User: A tryptophan in a loop of RsfS, a ribosomal silencing factor from the Bacteroidota/Chlorobiota group, lies at the site for this 84-residue minibinder. How does the binder meet it?

Target: MTQSELPSIPQRSGSEKRATNNPSTALAASAMDAALDKKARDVVVMDLRGISGVADFFVLCTGDSDVQIKAIAESVRGDIRSKYKEKPWHVEGLDHLQWVLLDYVDVVVHVFAEGRRSFYELERLWGDAEIGTVSSEGSSADIPFLQSPAARAVRHGD

Starting binder: RISKFLRYLLLFIEFAVRRIKRIVEEEEEDDDDDDDSSFKSSKLLKAFIIAFIYLFKFFNNPKNDPGYFYYFEQFQSAIKKLNQ

Predicted starting complex, target first:
Amino acid sequence: MTQSELPSIPQRSGSEKRATNNPSTALAASAMDAALDKKARDVVVMDLRGISGVADFFVLCTGDSDVQIKAIAESVRGDIRSKYKEKPWHVEGLDHLQWVLLDYVDVVVHVFAEGRRSFYELERLWGDAEIGTVSSEGSSADIPFLQSPAARAVRHGD
Amino acid sequence: RISKFLRYLLLFIEFAVRRIKRIVEEEEEDDDDDDDSSFKSSKLLKAFIIAFIYLFKFFNNPKNDPGYFYYFEQFQSAIKKLNQ
């Protein structure tokens, strides 16, 4: 379908003007690993490039308690701040700890309580996205499309 | 620079469209056709009306009060009730 050849207005191509800006794959990988450090369950990354104009990736994970959900969110924020010196552009949900959103513009991190994870079913709604899943024993390194965005684009042409 | 309002309005629109698409897919997966097709069309029409109502409310509350999650949750709750 060629209507998207000049759609276009995903803000993504212009974001490079943040000069030493870290690639969105690096932010997504860091978020996944930081969540795993706090034993988040069902850690998933969704590749939204080409199917959504609002972000490059969603990172989803689940915590089993308010305390763990807060710990996961703080781990993600701390890790990205320490490694990449970036703060979330917007944060929502910290007052209730049922659905915490950490919005880094190119990457949106969702930390859910179990009931809210199943209530919203985001990965089913974006079922056309390529999804990477990592086990508690793995890491973001297991996710091919986070390692080589250019290689993924070539592969997509299959 | 895109505003927070526009960003989350666009996300809400995409969420709503995909939720309605899910309803259609679930009805197509039903192997029992005893239900009246007009009943299934009515559920789809109700879902569309619910999406329009909350999109309109979202658009008319650009100050982000009471927060962006409110509209996602209210829409999703209303959609879930269609299966009752």

Advisor: All structures and binding outcomes here are computed, not measured. Binder helix 1 surrounds that tryptophan, the target's Trp126, with Leu11, Glu14, Phe15 and Arg18. Helix 3 reaches from the target's strand residues Glu92, Trp99 and Leu101 to its helical Phe119 and Tyr120. Each trial changes the binder and is compared with the parent, the best design so far.

User: Is R7L with L11M and E14A an improvement or a regression?

Advisor: A large predicted regression. In the parent's helix 1, Arg7 pairs with target Asp103 and hydrogen-bonds to the backbone of target Val54 and Val105. Binder Leu11 rests on target Trp126, and binder Glu14 bonds to that ring and target Ser52. The variant cannot be placed reliably, and no single change can be blamed.

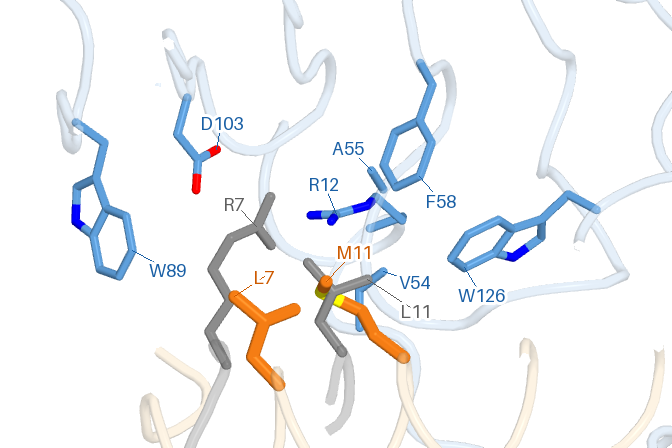
R7L and L11M on the parent's pose, with old side chains gray, new ones orange, and target residues including Val54, Asp103 and Trp126 blue. Each close-up shows one of several predicted models, with close polar atoms joined by dashes; the description keeps to bonds found in a majority of the models.

User: Would E73D hurt how the binder sticks?

Advisor: No, likely no real effect. The shorter acid on helix 3 keeps the salt bridge to target Arg116 and adds hydrogen bonds to target Tyr120. Binder Arg19 meanwhile loses its links to target Tyr120 and Glu121, perhaps cancelling the gain. The parent stays.

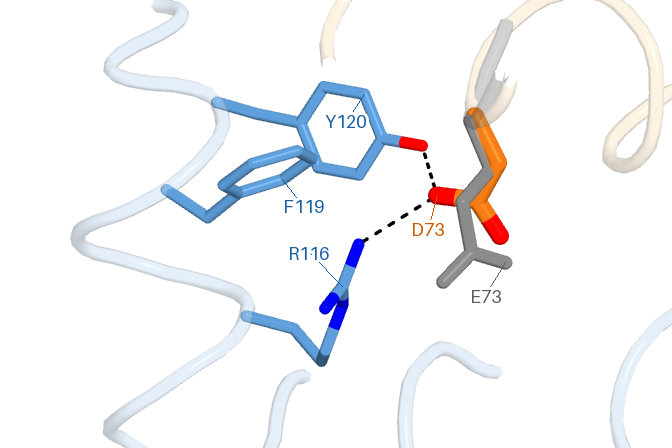
E73D beside target Arg116, Phe119 and Tyr120.

User: Summarise the binding consequence of K4W.

Advisor: Predicted binding is greatly reduced. Lys4, in binder helix 1, lies along target Trp89 and His90 and bonds to the former's backbone. The variant has no dependable pose; a bulky, rigid ring probably cannot mimic that slender chain and its charged tip.

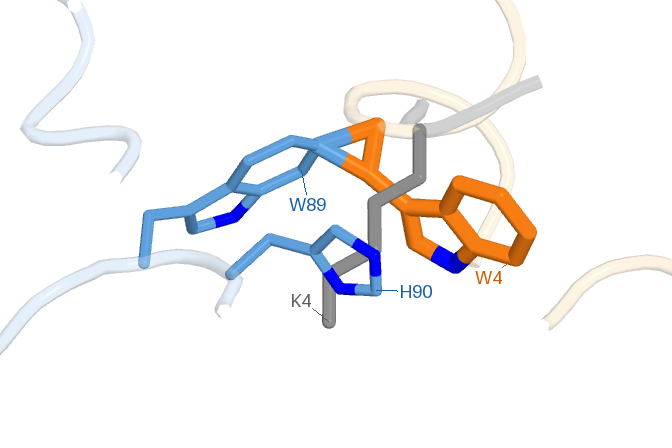
K4W beside target Trp89 and His90.

User: Categorise R18I: affinity-enhancing, affinity-reducing or affinity-neutral.

Advisor: Strongly affinity-reducing, as modelled. Binder Arg18 covers target Leu125 and Trp126, bonds to the leucine's backbone and pairs with target Asp128. Isoleucine can make neither polar link, which may be why no convincing complex emerges.

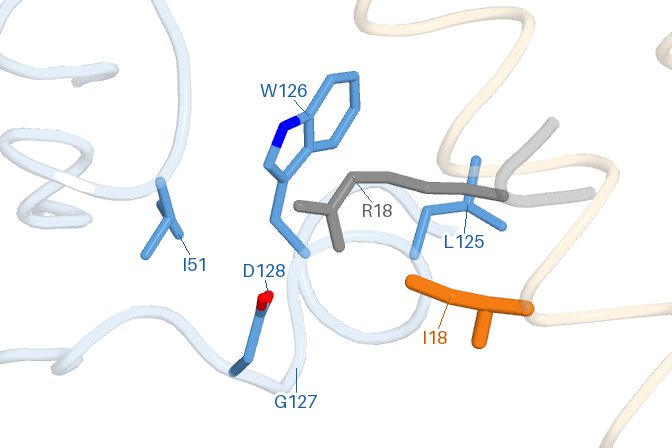
R18I on the parent's pose, near target Leu125, Trp126 and Asp128.

User: Does F69E improve on the parent or fall behind it?

Advisor: It is predicted to fall far behind. Binder Phe69, in helix 3, sits against target Glu92, Trp99 and Leu101. The variant's placement is uncertain, but an acid would plausibly suit neither the hydrophobic pair nor the neighbouring glutamate.

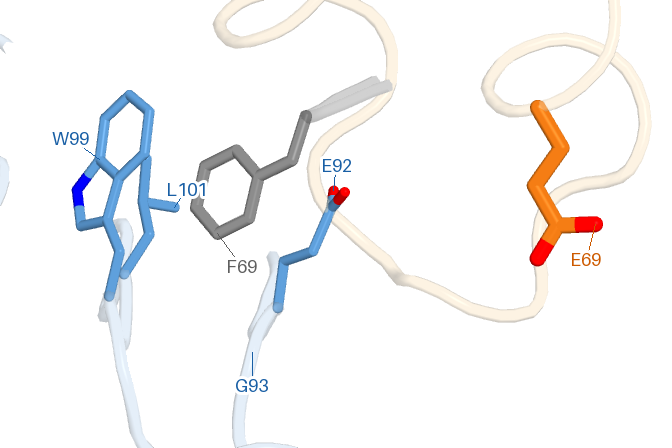
F69E on the parent's pose, near target Glu92, Trp99 and Leu101.

User: Would R7V, Y68N and E73I together hurt binding?

Advisor: Yes, they are predicted to hurt badly. They remove the binder's salt-bridge partners for target Asp103 and Arg116, along with the helix 3 tyrosine ring that leans on target Glu92. No trustworthy arrangement results, and the effects cannot be separated.

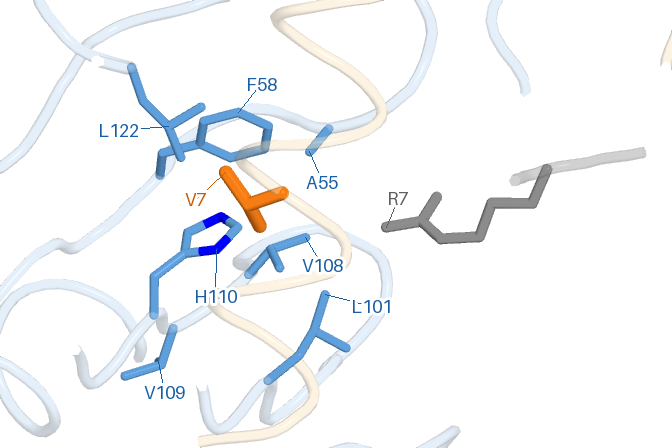
R7V on the parent's pose, with target residues including Phe58, Leu101 and Val108.

User: Sum up what R1Q does to binding.

Advisor: It sharply reduces computed binding. Arg1, at the binder's tip, only grazes target Trp89, yet the glutamine variant has no clear placement. The contacts do not explain this.

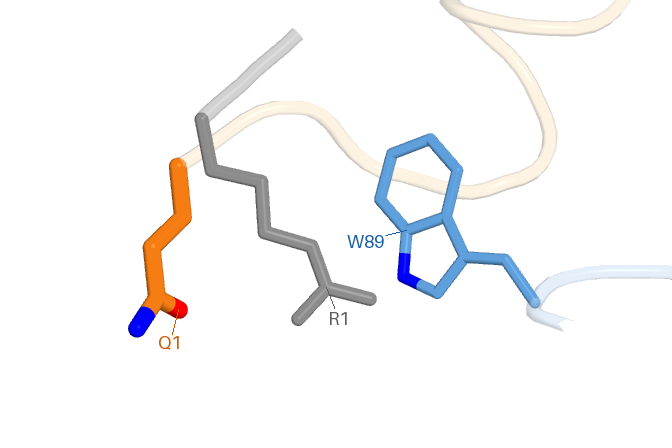
R1Q near target Trp89.

User: Is P66N affinity-enhancing, reducing or neutral?

Advisor: Affinity-enhancing, by prediction, so it joins the parent. Binder Pro66, in the loop before helix 3, has no lasting target contact, and asparagine just brushes target Glu92. Elsewhere, binder Arg18 gains a bond to the backbone of target Ile51, while binder Arg19 loses its links to target Tyr120 and Glu121. A more flexible loop may let the helices settle differently.

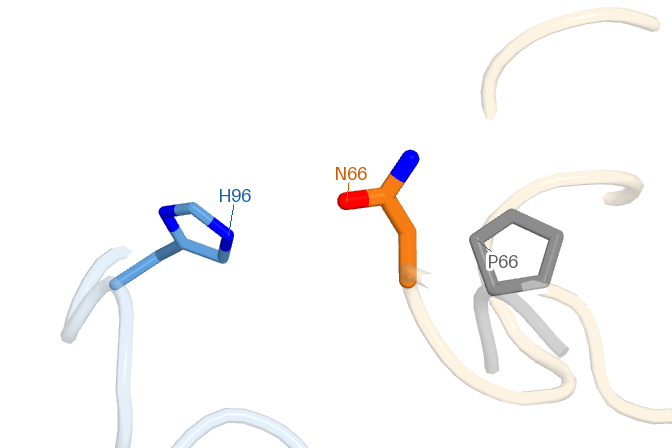
P66N near target His96, with the earlier binder laid onto the new pose.

User: Is F69L an improvement or a regression?

Advisor: A large predicted improvement, and it is carried forward. Like phenylalanine, binder Leu69 bonds through its backbone to target Glu92 and nestles against target Trp99 and Leu101. The partners are the same, so the contacts leave the gain unexplained; a smaller hydrophobic side chain may simply fit better.

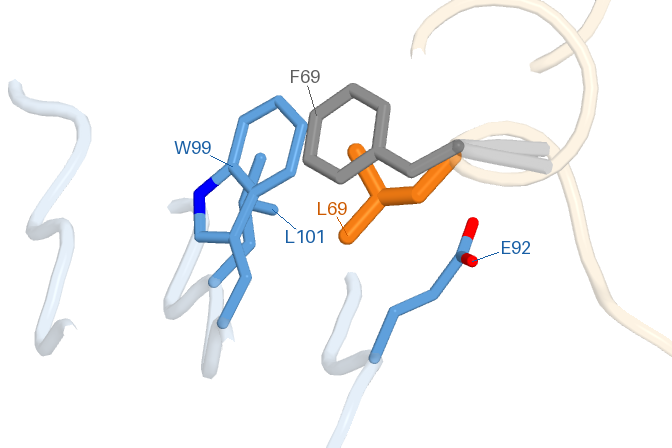
F69L against target Glu92, Trp99 and Leu101.

User: Would I79K weaken the binder's hold?

Advisor: Yes, it is expected to weaken it severely, leaving no reliable pose. Binder Ile79 has no steady partner on the target, so the cause may be indirect: a charge here could disturb how helix 3 packs within the binder.

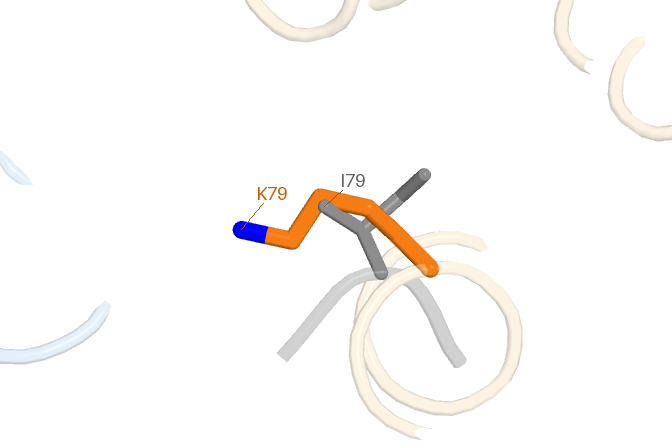
I79K, with no target residue close enough to draw.

User: What is the binding consequence of Q76L?

Advisor: Much weaker predicted binding. Binder Gln76, in helix 3, lies against target Phe119 and Tyr120 and hydrogen-bonds to the phenylalanine's backbone. Leucine still touches both residues but loses the bond, which suggests the amide matters in this parent.

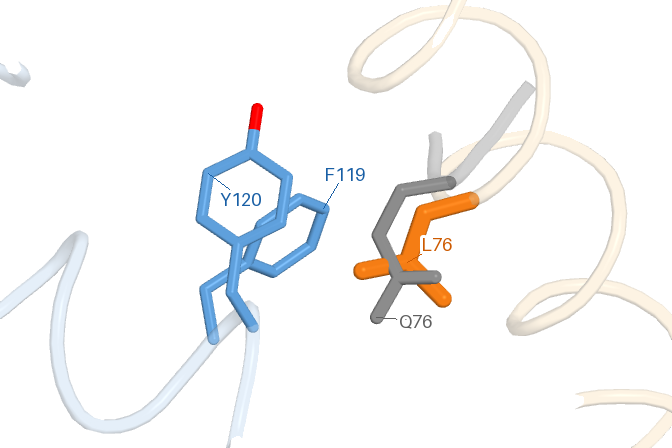
Q76L beside target Phe119 and Tyr120.

User: How would you categorise R18M for affinity?

Advisor: Strongly affinity-reducing in the predictions. Methionine stays against target Leu125 and Trp126, but the backbone bonds to target Ile51 and Leu125 and the salt bridge to target Asp128 vanish. Binder Phe15 also leaves target Trp126, and new contacts from binder Glu14 and Glu73 do not compensate. As with isoleucine, a greasy side chain seems insufficient.

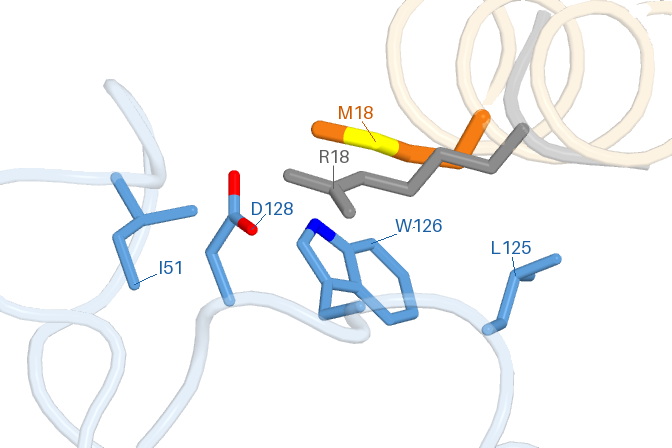
R18M among target Ile51, Leu125, Trp126 and Asp128.

User: Are F15W, L69H and K80M together a step forward or back?

Advisor: A long step back, as computed. Binder Trp15 keeps phenylalanine's partners and adds target Trp99, but binder His69 loses target Leu101. In helix 3, Met80 gives up lysine's salt bridge to target Glu121 and scarcely reaches target Phe119. Any of these changes could be responsible.

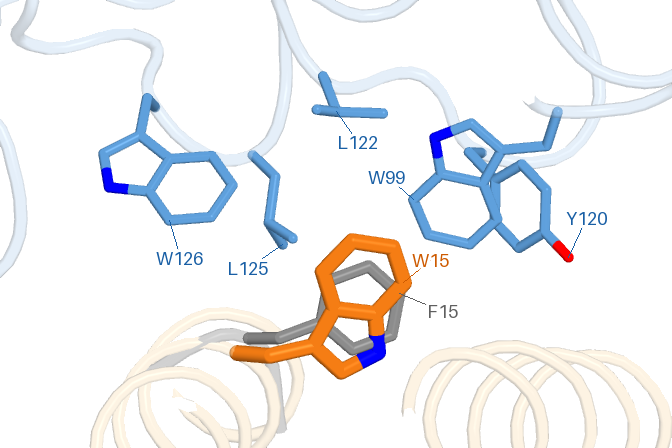
F15W among target Trp99, Tyr120, Leu122, Leu125 and Trp126.

User: Would L10F, R18Q and R19Q hurt?

Advisor: Yes, this helix 1 set is predicted to hurt greatly. Binder position 10 only skims target Val54 either way. The glutamines keep their packing but lose the salt bridges to target Asp128 and Glu121, along with binder Arg18's hydrogen bonds. Binder Leu11 and Phe15 also slip off target Trp126. This fits a need for arginine at position 18 without isolating it.

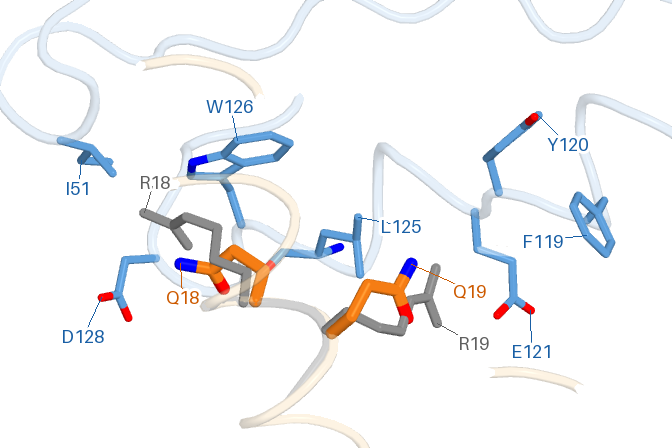
R18Q and R19Q near target Glu121, Leu125, Trp126 and Asp128.

User: Summarise the effect of R22I, N64D and Q76L.

Advisor: Predicted binding is essentially unaltered, so the parent stays. Binder Ile22, in helix 1, removes a positive charge beside target Arg124 and also reaches target Leu125. Binder Glu26 now pairs with that arginine, though binder Arg19 comes close to it too. The binder's loop residue Asp64 makes no steady contact, and its Leu76 again lacks the backbone bond. Since Q76L alone does so poorly, the other changes appear to offset it, perhaps by easing repulsion.

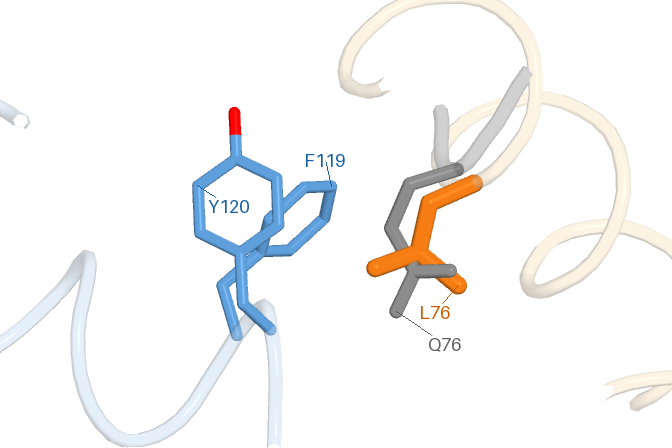
Q76L against target Phe119 and Tyr120.

User: Categorise K4R: enhancing, reducing or neutral.

Advisor: Affinity-neutral, as modelled, and not carried forward. Arginine reproduces lysine's packing against target Trp89 and His90 and its backbone bond. Set beside K4W, this suggests the position suits a long, flexible, positive side chain.

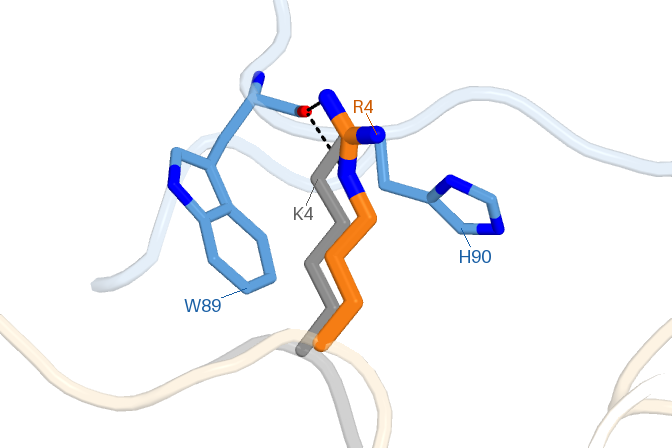
K4R beside target Trp89 and His90.

User: Is L11F with K21Q and L55I an improvement or a regression?

Advisor: A predicted improvement, and all three are kept. Where binder Leu11 meets only target Trp126, phenylalanine also reaches target Val54 and Phe58. Binder positions 21, in helix 1, and 55, in helix 2, have no steady target contact before or after, while binder Glu26 gains a salt bridge to target Arg124. Fuller hydrophobic packing is a plausible cause, but no trial tests L11F alone.

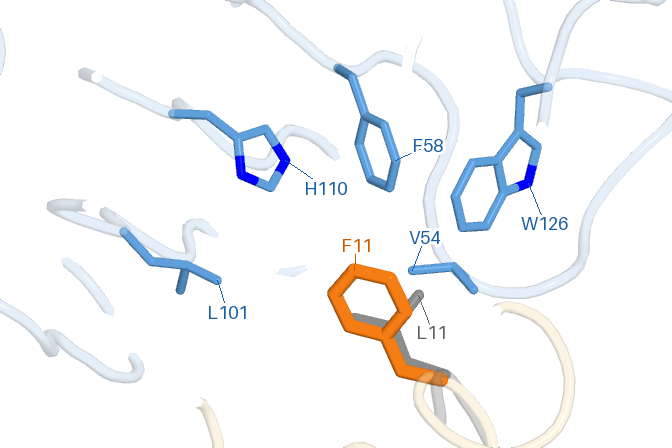
L11F among target residues including Val54, Phe58 and Trp126.

User: Which design is best overall, and what does this target want?

Advisor: The design carrying L11F, K21Q, L55I, P66N and F69L is predicted to bind far better than the start, with a confidently modelled interface.

Final binder: RISKFLRYLLFFIEFAVRRIQRIVEEEEEDDDDDDDSSFKSSKLLKAFIIAFIYIFKFFNNPKNDNGYLYYFEQFQSAIKKLNQ

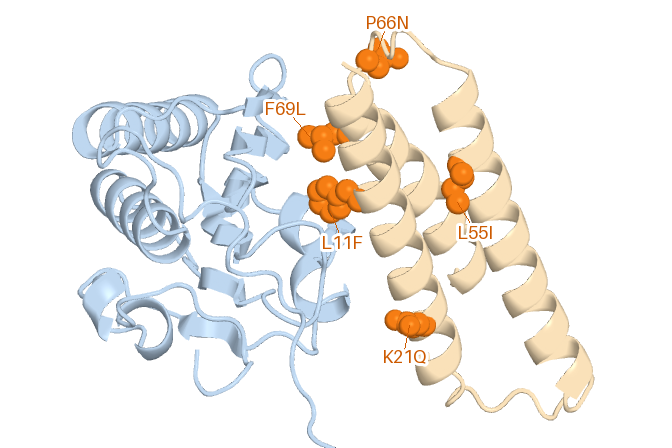
The whole final complex, with the target pale blue, the binder pale orange and the side chains that differ from the start as orange spheres.

On binder helix 1, the predictions favor hydrophobic Phe11 and Phe15 around target Trp126, bordered by polar anchors. The best supported is binder Arg18, which reaches both the target's backbone and its Asp128. Binder position 4 suits lysine or arginine. Binder Arg7, facing target Asp103, and binder Glu14, facing target Ser52 and Trp126, look worth keeping, though they are only changed in combinations.

On helix 3, the predictions favor leucine at 69 against target Trp99 and Leu101, either acid at 73 for target Arg116, and glutamine at 76 for the backbone of target Phe119. In the preceding loop, they prefer asparagine to proline at 66.

They argue against giving the binder tryptophan at 4, an uncharged side chain at 18, an acid at 69, or leucine at 76 on its own. They also disfavor R1Q and I79K, so a position with little target contact is not necessarily free to change.